Variants of a minibinder against a Streptomyces DsbA family protein

Target, a DsbA family protein from Streptomyces or possibly one domain of it: MNDSSSARPAAAVLDVWCELQCPDCRGALADLSALRARYGDRLELRLRHFPLEKHKHAFAAAQAAEEAAEQGQAWPYVEAVLGRVEELDRKGEPFLVEVARELGLDAEEFDTALIDGRHILIVDADQAEGKAIGVTGTPTYVIGGERLDGGKSQEGLRERIEEIADRLLATEQES

Starting minibinder, 79 residues: GKKKKERYSHIILQLVKKLKKRGPGHKKRNDIAILNFWLLISRHYPQMTLESFEKFVLDFVESDFTEEEFEKEFFKLVQ

A model of the two together, with the target as the first chain:
Amino acid sequence: MNDSSSARPAAAVLDVWCELQCPDCRGALADLSALRARYGDRLELRLRHFPLEKHKHAFAAAQAAEEAAEQGQAWPYVEAVLGRVEELDRKGEPFLVEVARELGLDAEEFDTALIDGRHILIVDADQAEGKAIGVTGTPTYVIGGERLDGGKSQEGLRERIEEIADRLLATEQES
Amino acid sequence: GKKKKERYSHIILQLVKKLKKRGPGHKKRNDIAILNFWLLISRHYPQMTLESFEKFVLDFVESDFTEEEFEKEFFKLVQ
């Protein structure tokens, strides 16, 4: 989902294993916003897909997030869907296209991408990688090789992420 | 196992419903969709060829069916 081809790679990367029907991922948005504000471009936030089987629309929502990324608005799309997760629960895929339209994305291409399964393999590969590294729920964070489980409690997680990020950024300056 | 077959049956049922609603005149896009969904599930059911999957999907796109009938036939396809 995230593009790492910028002119200079971020000194630290936070992988966020998440799915768009997850209330705990919605609860994590404030922490993600704070991390972006503190570190700017020095910390890259990467969305990694982990659609939970119990959530009927999570697989489609992950594909929608990839289409939003292709159209240049990955995080605004993810934030919009998570902020209205109850509407996704009730409306399903039509809601995913509605959000795209509200953000000014090409909603017709969005709908086509979902029908054609354009992003299926990317989502499946993320989920497989998550399982291989021990992800069992969302959100789960990986930074500096450390996995942090945020599913039941966010307490202390942002501080731990910041601690690791600060260490990585300090090491980058010394090199 | 049976839960995995049920999950994929539901996913492919939704594909068929969407292709029915899309209507005629979309062969190229339908071929792409069929390929993508085949790639998703074929590693778990190596006996199911792209040709057999395509025929299955297109046959149901062109017919009236119940969800019970669909699931039953899908289970036969992926055995």

The site comprised the target loop from P51 to K56, the nearby helical residues H57, F59 and E93, and a largely helical stretch from D111 to A128. It mixed acidic side chains with nonpolar ones such as F59, I115 and I120. In the starting design, binder helix 1 reached target E53, E93, I115 and D116, while helix 2 lay along the surface from T112 to D124. All structures and outcomes described here came from computation, and none was measured in the laboratory. Each variant was made by editing the binder in the best design so far and was compared with that design.

R29Q, in helix 2, left predicted binding about the same. The arginine had rested against target T112, whereas the glutamine found no steady partner. Binder R22 also lost its salt bridge to target D116, while binder R7 gained a hydrogen bond to target Q127. The starting design was retained.

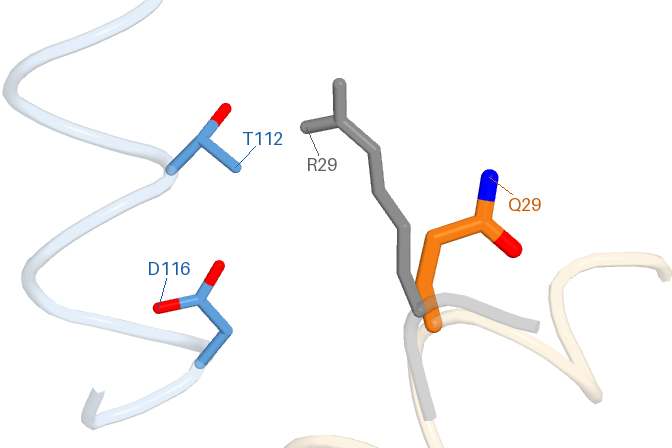
R29Q beside target T112 and D116, with the old side chain in gray, the new one in orange and target residues in blue. The close-ups each come from a single predicted structure, whose polar contacts are dashed; the text follows the consensus of the predictions, so the two can differ.

F37L, also in helix 2, gave a far poorer predicted binder and was dropped. The phenylalanine had lain against target G117 and I120. The variant could not be placed reliably on the target, so the leucine's contacts were unknown. A flat ring may cover the exposed backbone at a glycine better than a branched side chain does.

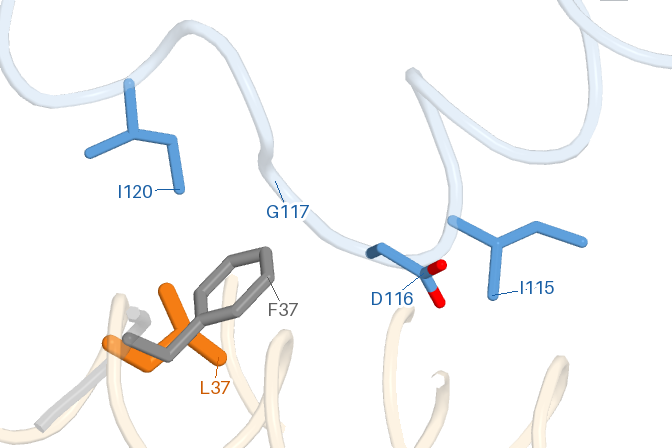
F37L, with the variant superimposed on the earlier design's pose, near target I115, D116, G117 and I120.

K18R combined with F37L was likewise a far poorer predicted binder and was discarded. In helix 1, K18 had formed a salt bridge with target E93 and touched I115. Arginine preserved the charge, but again no dependable binding arrangement emerged. Since F37L alone had done the same, the effect of K18R could not be separated.

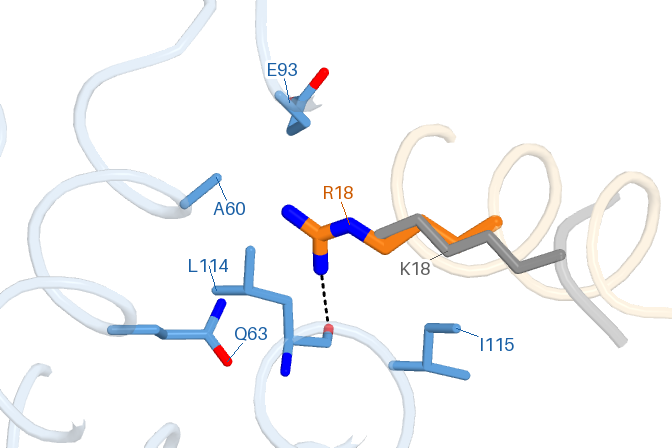
K18R near target E93, L114 and I115.

K3L, near the start of helix 1, produced a far better predicted binder and was carried forward. The lysine had made no lasting contact, while the leucine packed against target E53. Binder R7 gained hydrogen bonds to the target's P51 backbone and Q127, and binder H44 gained one to target D124. Leucine can lie along the nonpolar stem of a glutamate, and the wider changes suggested that the binder as a whole had seated more favorably.

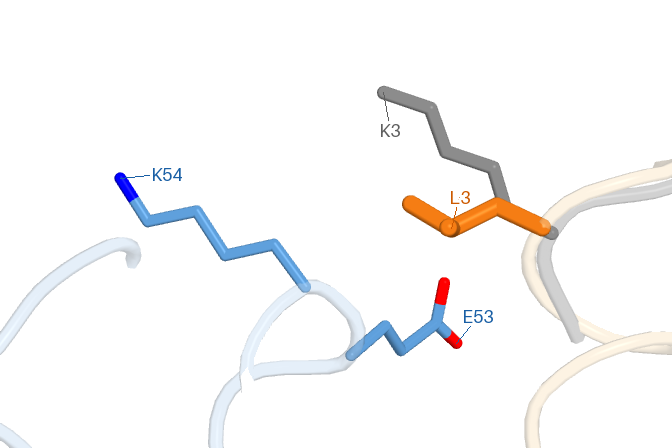
K3L, with the old binder superimposed on the new pose, beside target E53 and K54.

R7F, one helical turn further on, made a better predicted binder and was also kept. The arginine's hydrogen bonds to target P51 and Q127 disappeared, but the phenylalanine maintained contact with E53 and reached F59. Binder K4 and Q14 newly touched target E53 and E93, respectively. Packing between aromatic rings may have been worth more here than hydrogen bonds that compete with water.

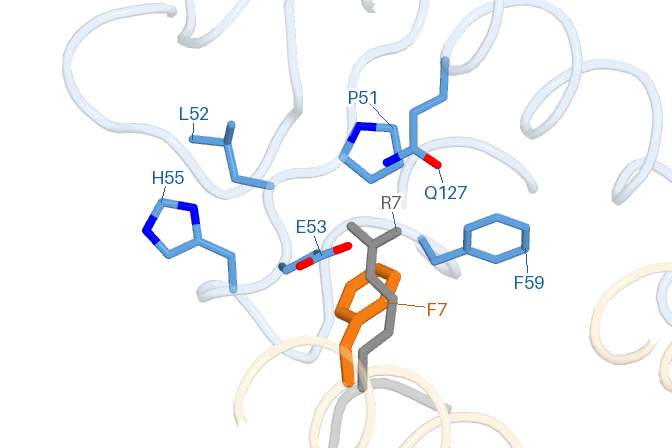
R7F among target P51, E53, H55, F59 and Q127.

The variant carrying F7W and R29H was a poorer predicted binder, and neither edit was retained. The tryptophan kept the contacts with target E53 and F59, added P51 and L52, and hydrogen-bonded to the H55 backbone. Binder R29 had by now formed a salt bridge with target D116, whereas the histidine only grazed T112 and D116. Either the lost charge pair or the bulkier ring could have been responsible.

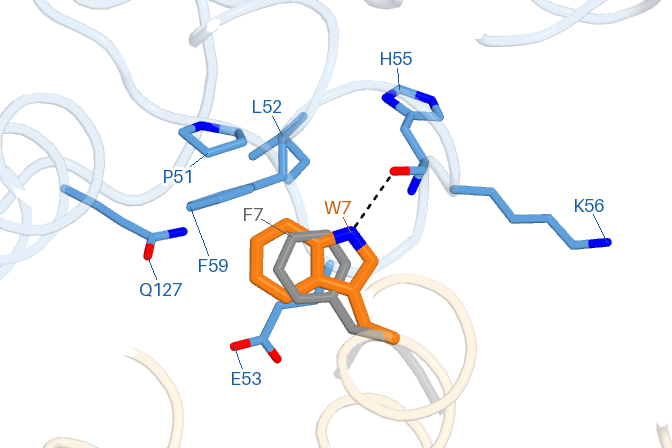
F7W among target P51, L52, E53, H55 and F59.

K18G together with F37H yielded a better predicted binder, which became the best design so far. The glycine gave up the salt bridge to target E93 and most of the contact with I115. The histidine stayed against target I120 but no longer packed on G117. Elsewhere, binder H10 gained hydrogen bonds to target H57 and E93, and binder F7 reached target H55. Removing the lysine may have freed E93 for H10, while histidine preserved a flat ring at position 37, but neither edit was tested alone.

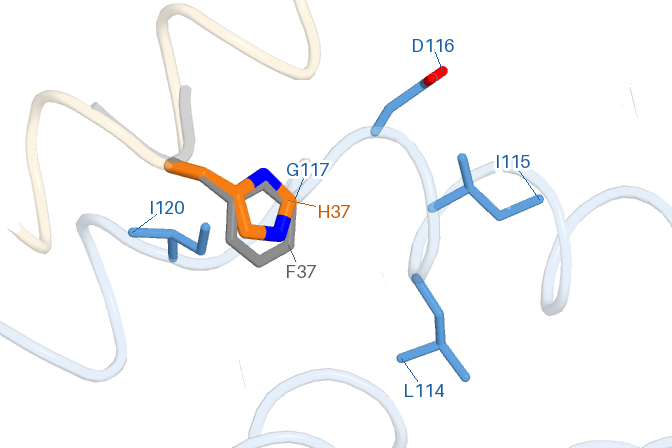
F37H near target I115, D116, G117 and I120.

With L40F, in helix 2, predicted binding was essentially unchanged, and the leucine stayed. Both side chains contacted target F59, I120 and D124, suggesting that this patch accepted either nonpolar shape. Packing against D124 passed from binder R43 to H44, and binder F7 lost its contact with target H55.

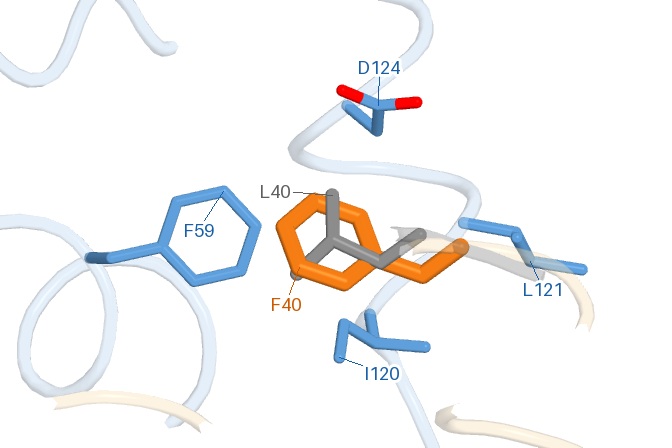
L40F among target F59, I120, L121 and D124.

N36F gave a comparable predicted binder and was not adopted. This helix 2 asparagine had hydrogen-bonded to the backbone of target D116 and touched G117, whereas the phenylalanine leaned on L121. The new nonpolar contact may have roughly offset the lost polar one.

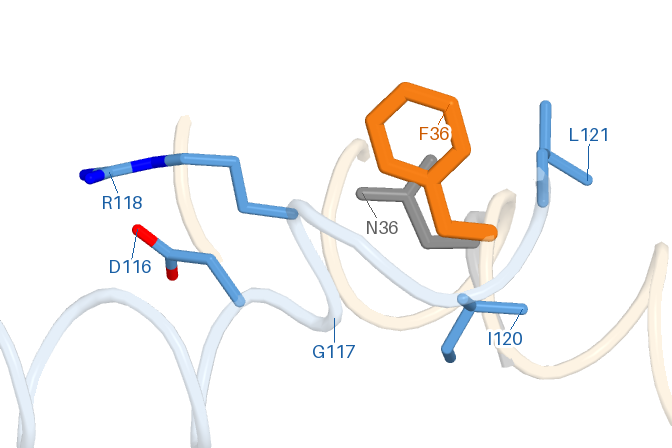
N36F near target D116, G117 and L121.

Pairing F7D with Y8I in helix 1 resulted in a far poorer predicted binder, which was set aside. F7 had fitted against target P51, E53, H55 and F59, but the aspartate only brushed E53. Position 8 went from marginal contact with target E53 and Q127 to no steady contact. Binder H10 lost its hydrogen bond to target H57 and its packing on E93, and binder R43 lost packing on target D124, although binder L3 reached target F59. Exchanging a well-packed ring for a negative charge beside a glutamate was the likelier cause, though Y8I may have contributed.

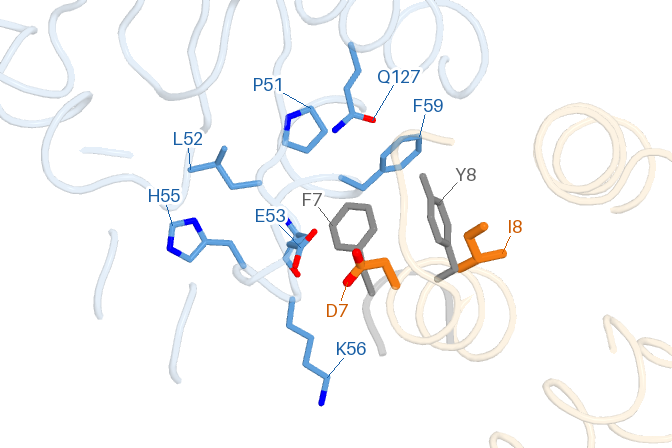
F7D and Y8I near target P51, E53, H55, F59 and Q127.

I32L made no appreciable difference to predicted binding and was not kept. Both isomers at this helix 2 position only skimmed target D116, consistent with a location at the edge of the interface.

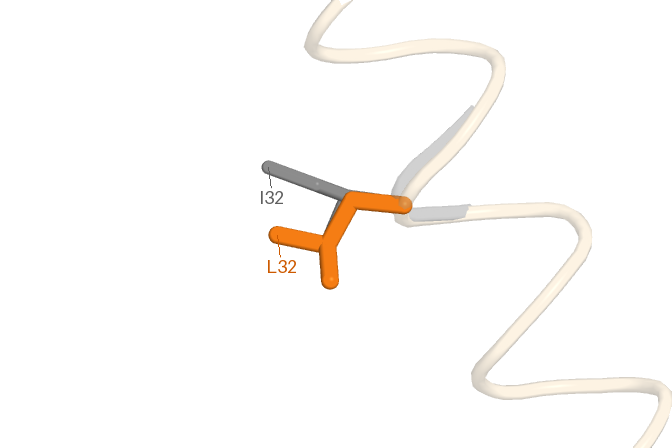
I32L, with no target residue near enough to be drawn.

G18F was a far poorer predicted binder, so the glycine remained. The ring packed against target I115, which the glycine had scarcely reached, but the salt bridges from binder K21 to target D111 and from binder R22 to target D116 were lost. A rigid, bulky group may have displaced this end of helix 1, whereas the original, flexible lysine had coexisted with the R22 bridge.

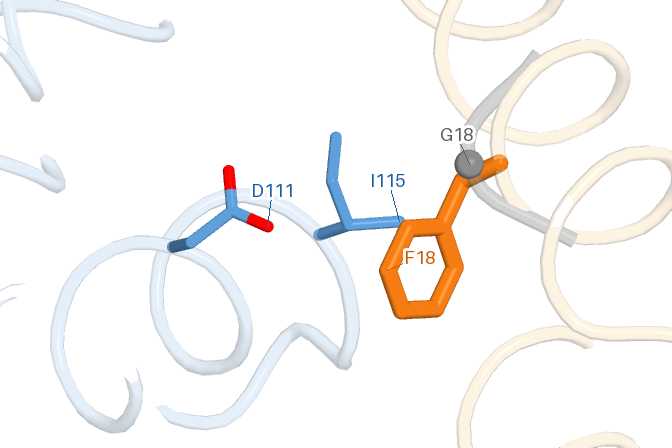
G18F beside target D111 and I115.

F7I with R22L, both in helix 1, gave a poorer predicted binder and was not carried forward. The isoleucine touched target E53 and K56 but lacked the ring's contacts with P51, H55 and F59. The leucine stayed on target I115 but could not replace the salt bridge to D116. Binder K4 and R43 lost packing on target E53 and D124, respectively, while binder R29 gained it on target T112. Both edits removed interactions, so neither could be singled out.

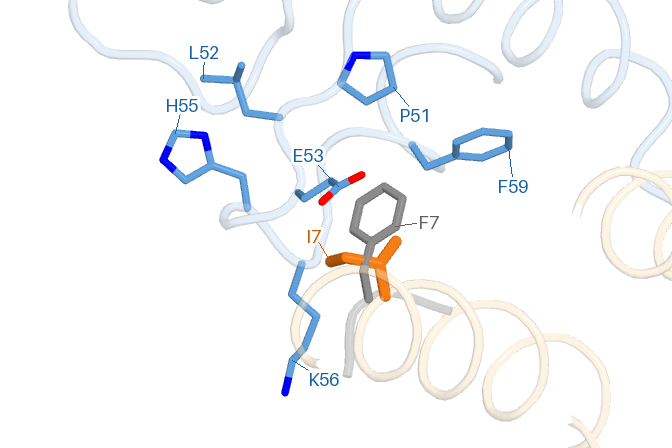
F7I among target P51, E53, H55, K56 and F59.

Combining K4R and F7K also led to a poorer predicted binder, leaving the best design so far unchanged. R4 turned a packing contact with target E53 into a salt bridge, but came close to the like charge of target K131. K7 touched target F59 and hydrogen-bonded to Q127, without the ring's packing against the loop. Binder H10 lost its hydrogen bond to target H57, and binder R43 its packing on target D124. Reduced loop contact and charge repulsion were both plausible causes.

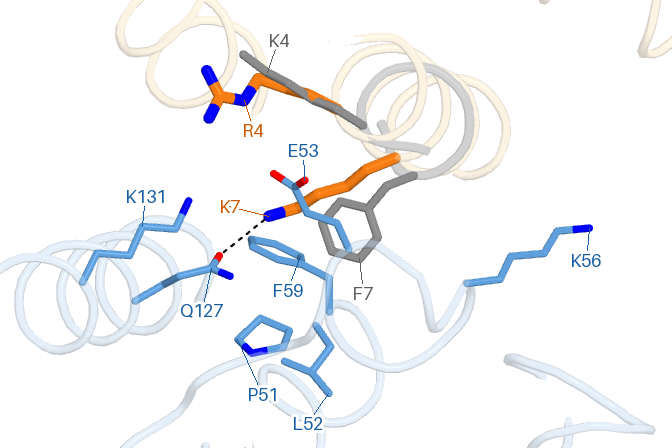
K4R and F7K near target E53, F59, Q127 and K131.

L3W was about equal as a predicted binder, and the leucine was retained. In the best design so far, L3 rested on target K54. The tryptophan covered both E53 and K54, and the backbone of binder G1 gained a hydrogen bond to target E53. The contacts did not explain why these additions brought no clear benefit.

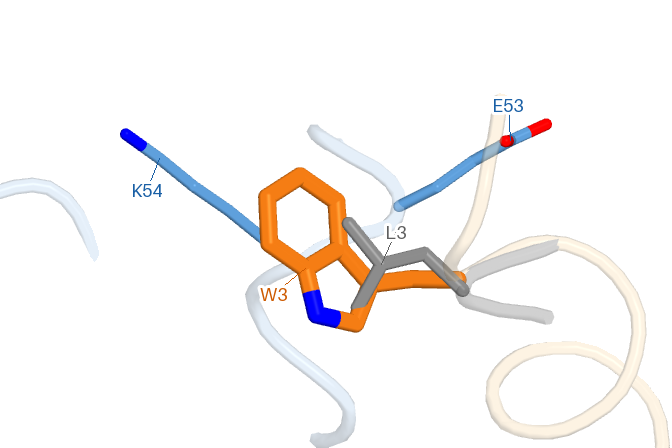
L3W beside target E53 and K54.

After K21N, in helix 1, predicted binding again stayed about level, and the edit was not adopted. The lysine's salt bridge to target D111 was lost, and the asparagine made no steady contact. Binder R29 gained a salt bridge to target D116, which may have compensated.

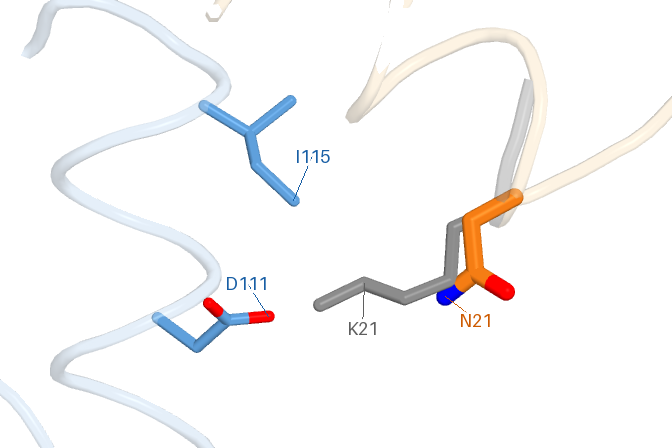
K21N beside target D111 and I115.

The best design overall carried K3L, R7F, K18G and F37H, and was a far better predicted binder than the start, with a confidently modelled interface.

Its sequence: GKLKKEFYSHIILQLVKGLKKRGPGHKKRNDIAILNHWLLISRHYPQMTLESFEKFVLDFVESDFTEEEFEKEFFKLVQ

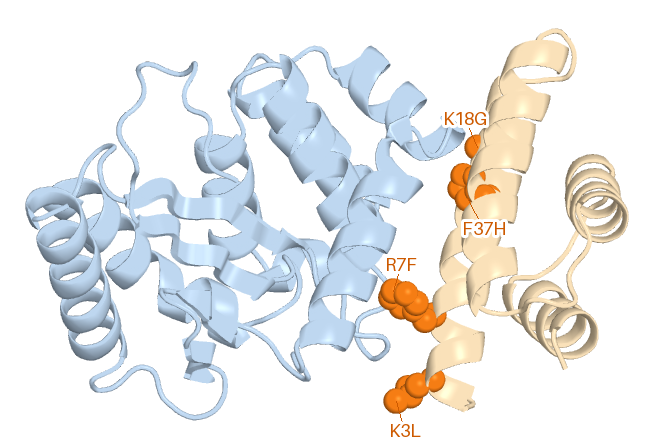
The whole final complex, with the target in pale blue, the binder in pale orange and side chains that differ from the start as orange spheres.

Against this target, the predictions favored nonpolar side chains early in binder helix 1, facing the target's P51 to K56 loop and F59. Position 3 was served by leucine or tryptophan rather than lysine, and position 7 by phenylalanine. Variants with tryptophan, isoleucine, lysine or especially aspartate at position 7 fared worse, although each carried a second edit. Further along, the favored arrangement had binder H10 hydrogen-bonded to target H57 and E93, glycine at position 18 (introduced together with H37), and basic residues near target D111 and D116, where individual salt bridges appeared replaceable.

In helix 2, the predictions favored a flat ring, histidine or phenylalanine, at position 37 against target I120, and accepted leucine or phenylalanine at position 40 against target F59 and I120. Binder R43 and H44, which were never edited, supplied polar partners for target D124, while positions 32 and 36 tolerated the changes tried. The clearest things to avoid for predicted binding were leucine at position 37, a bulky ring at position 18, and aspartate at position 7 combined with isoleucine at position 8.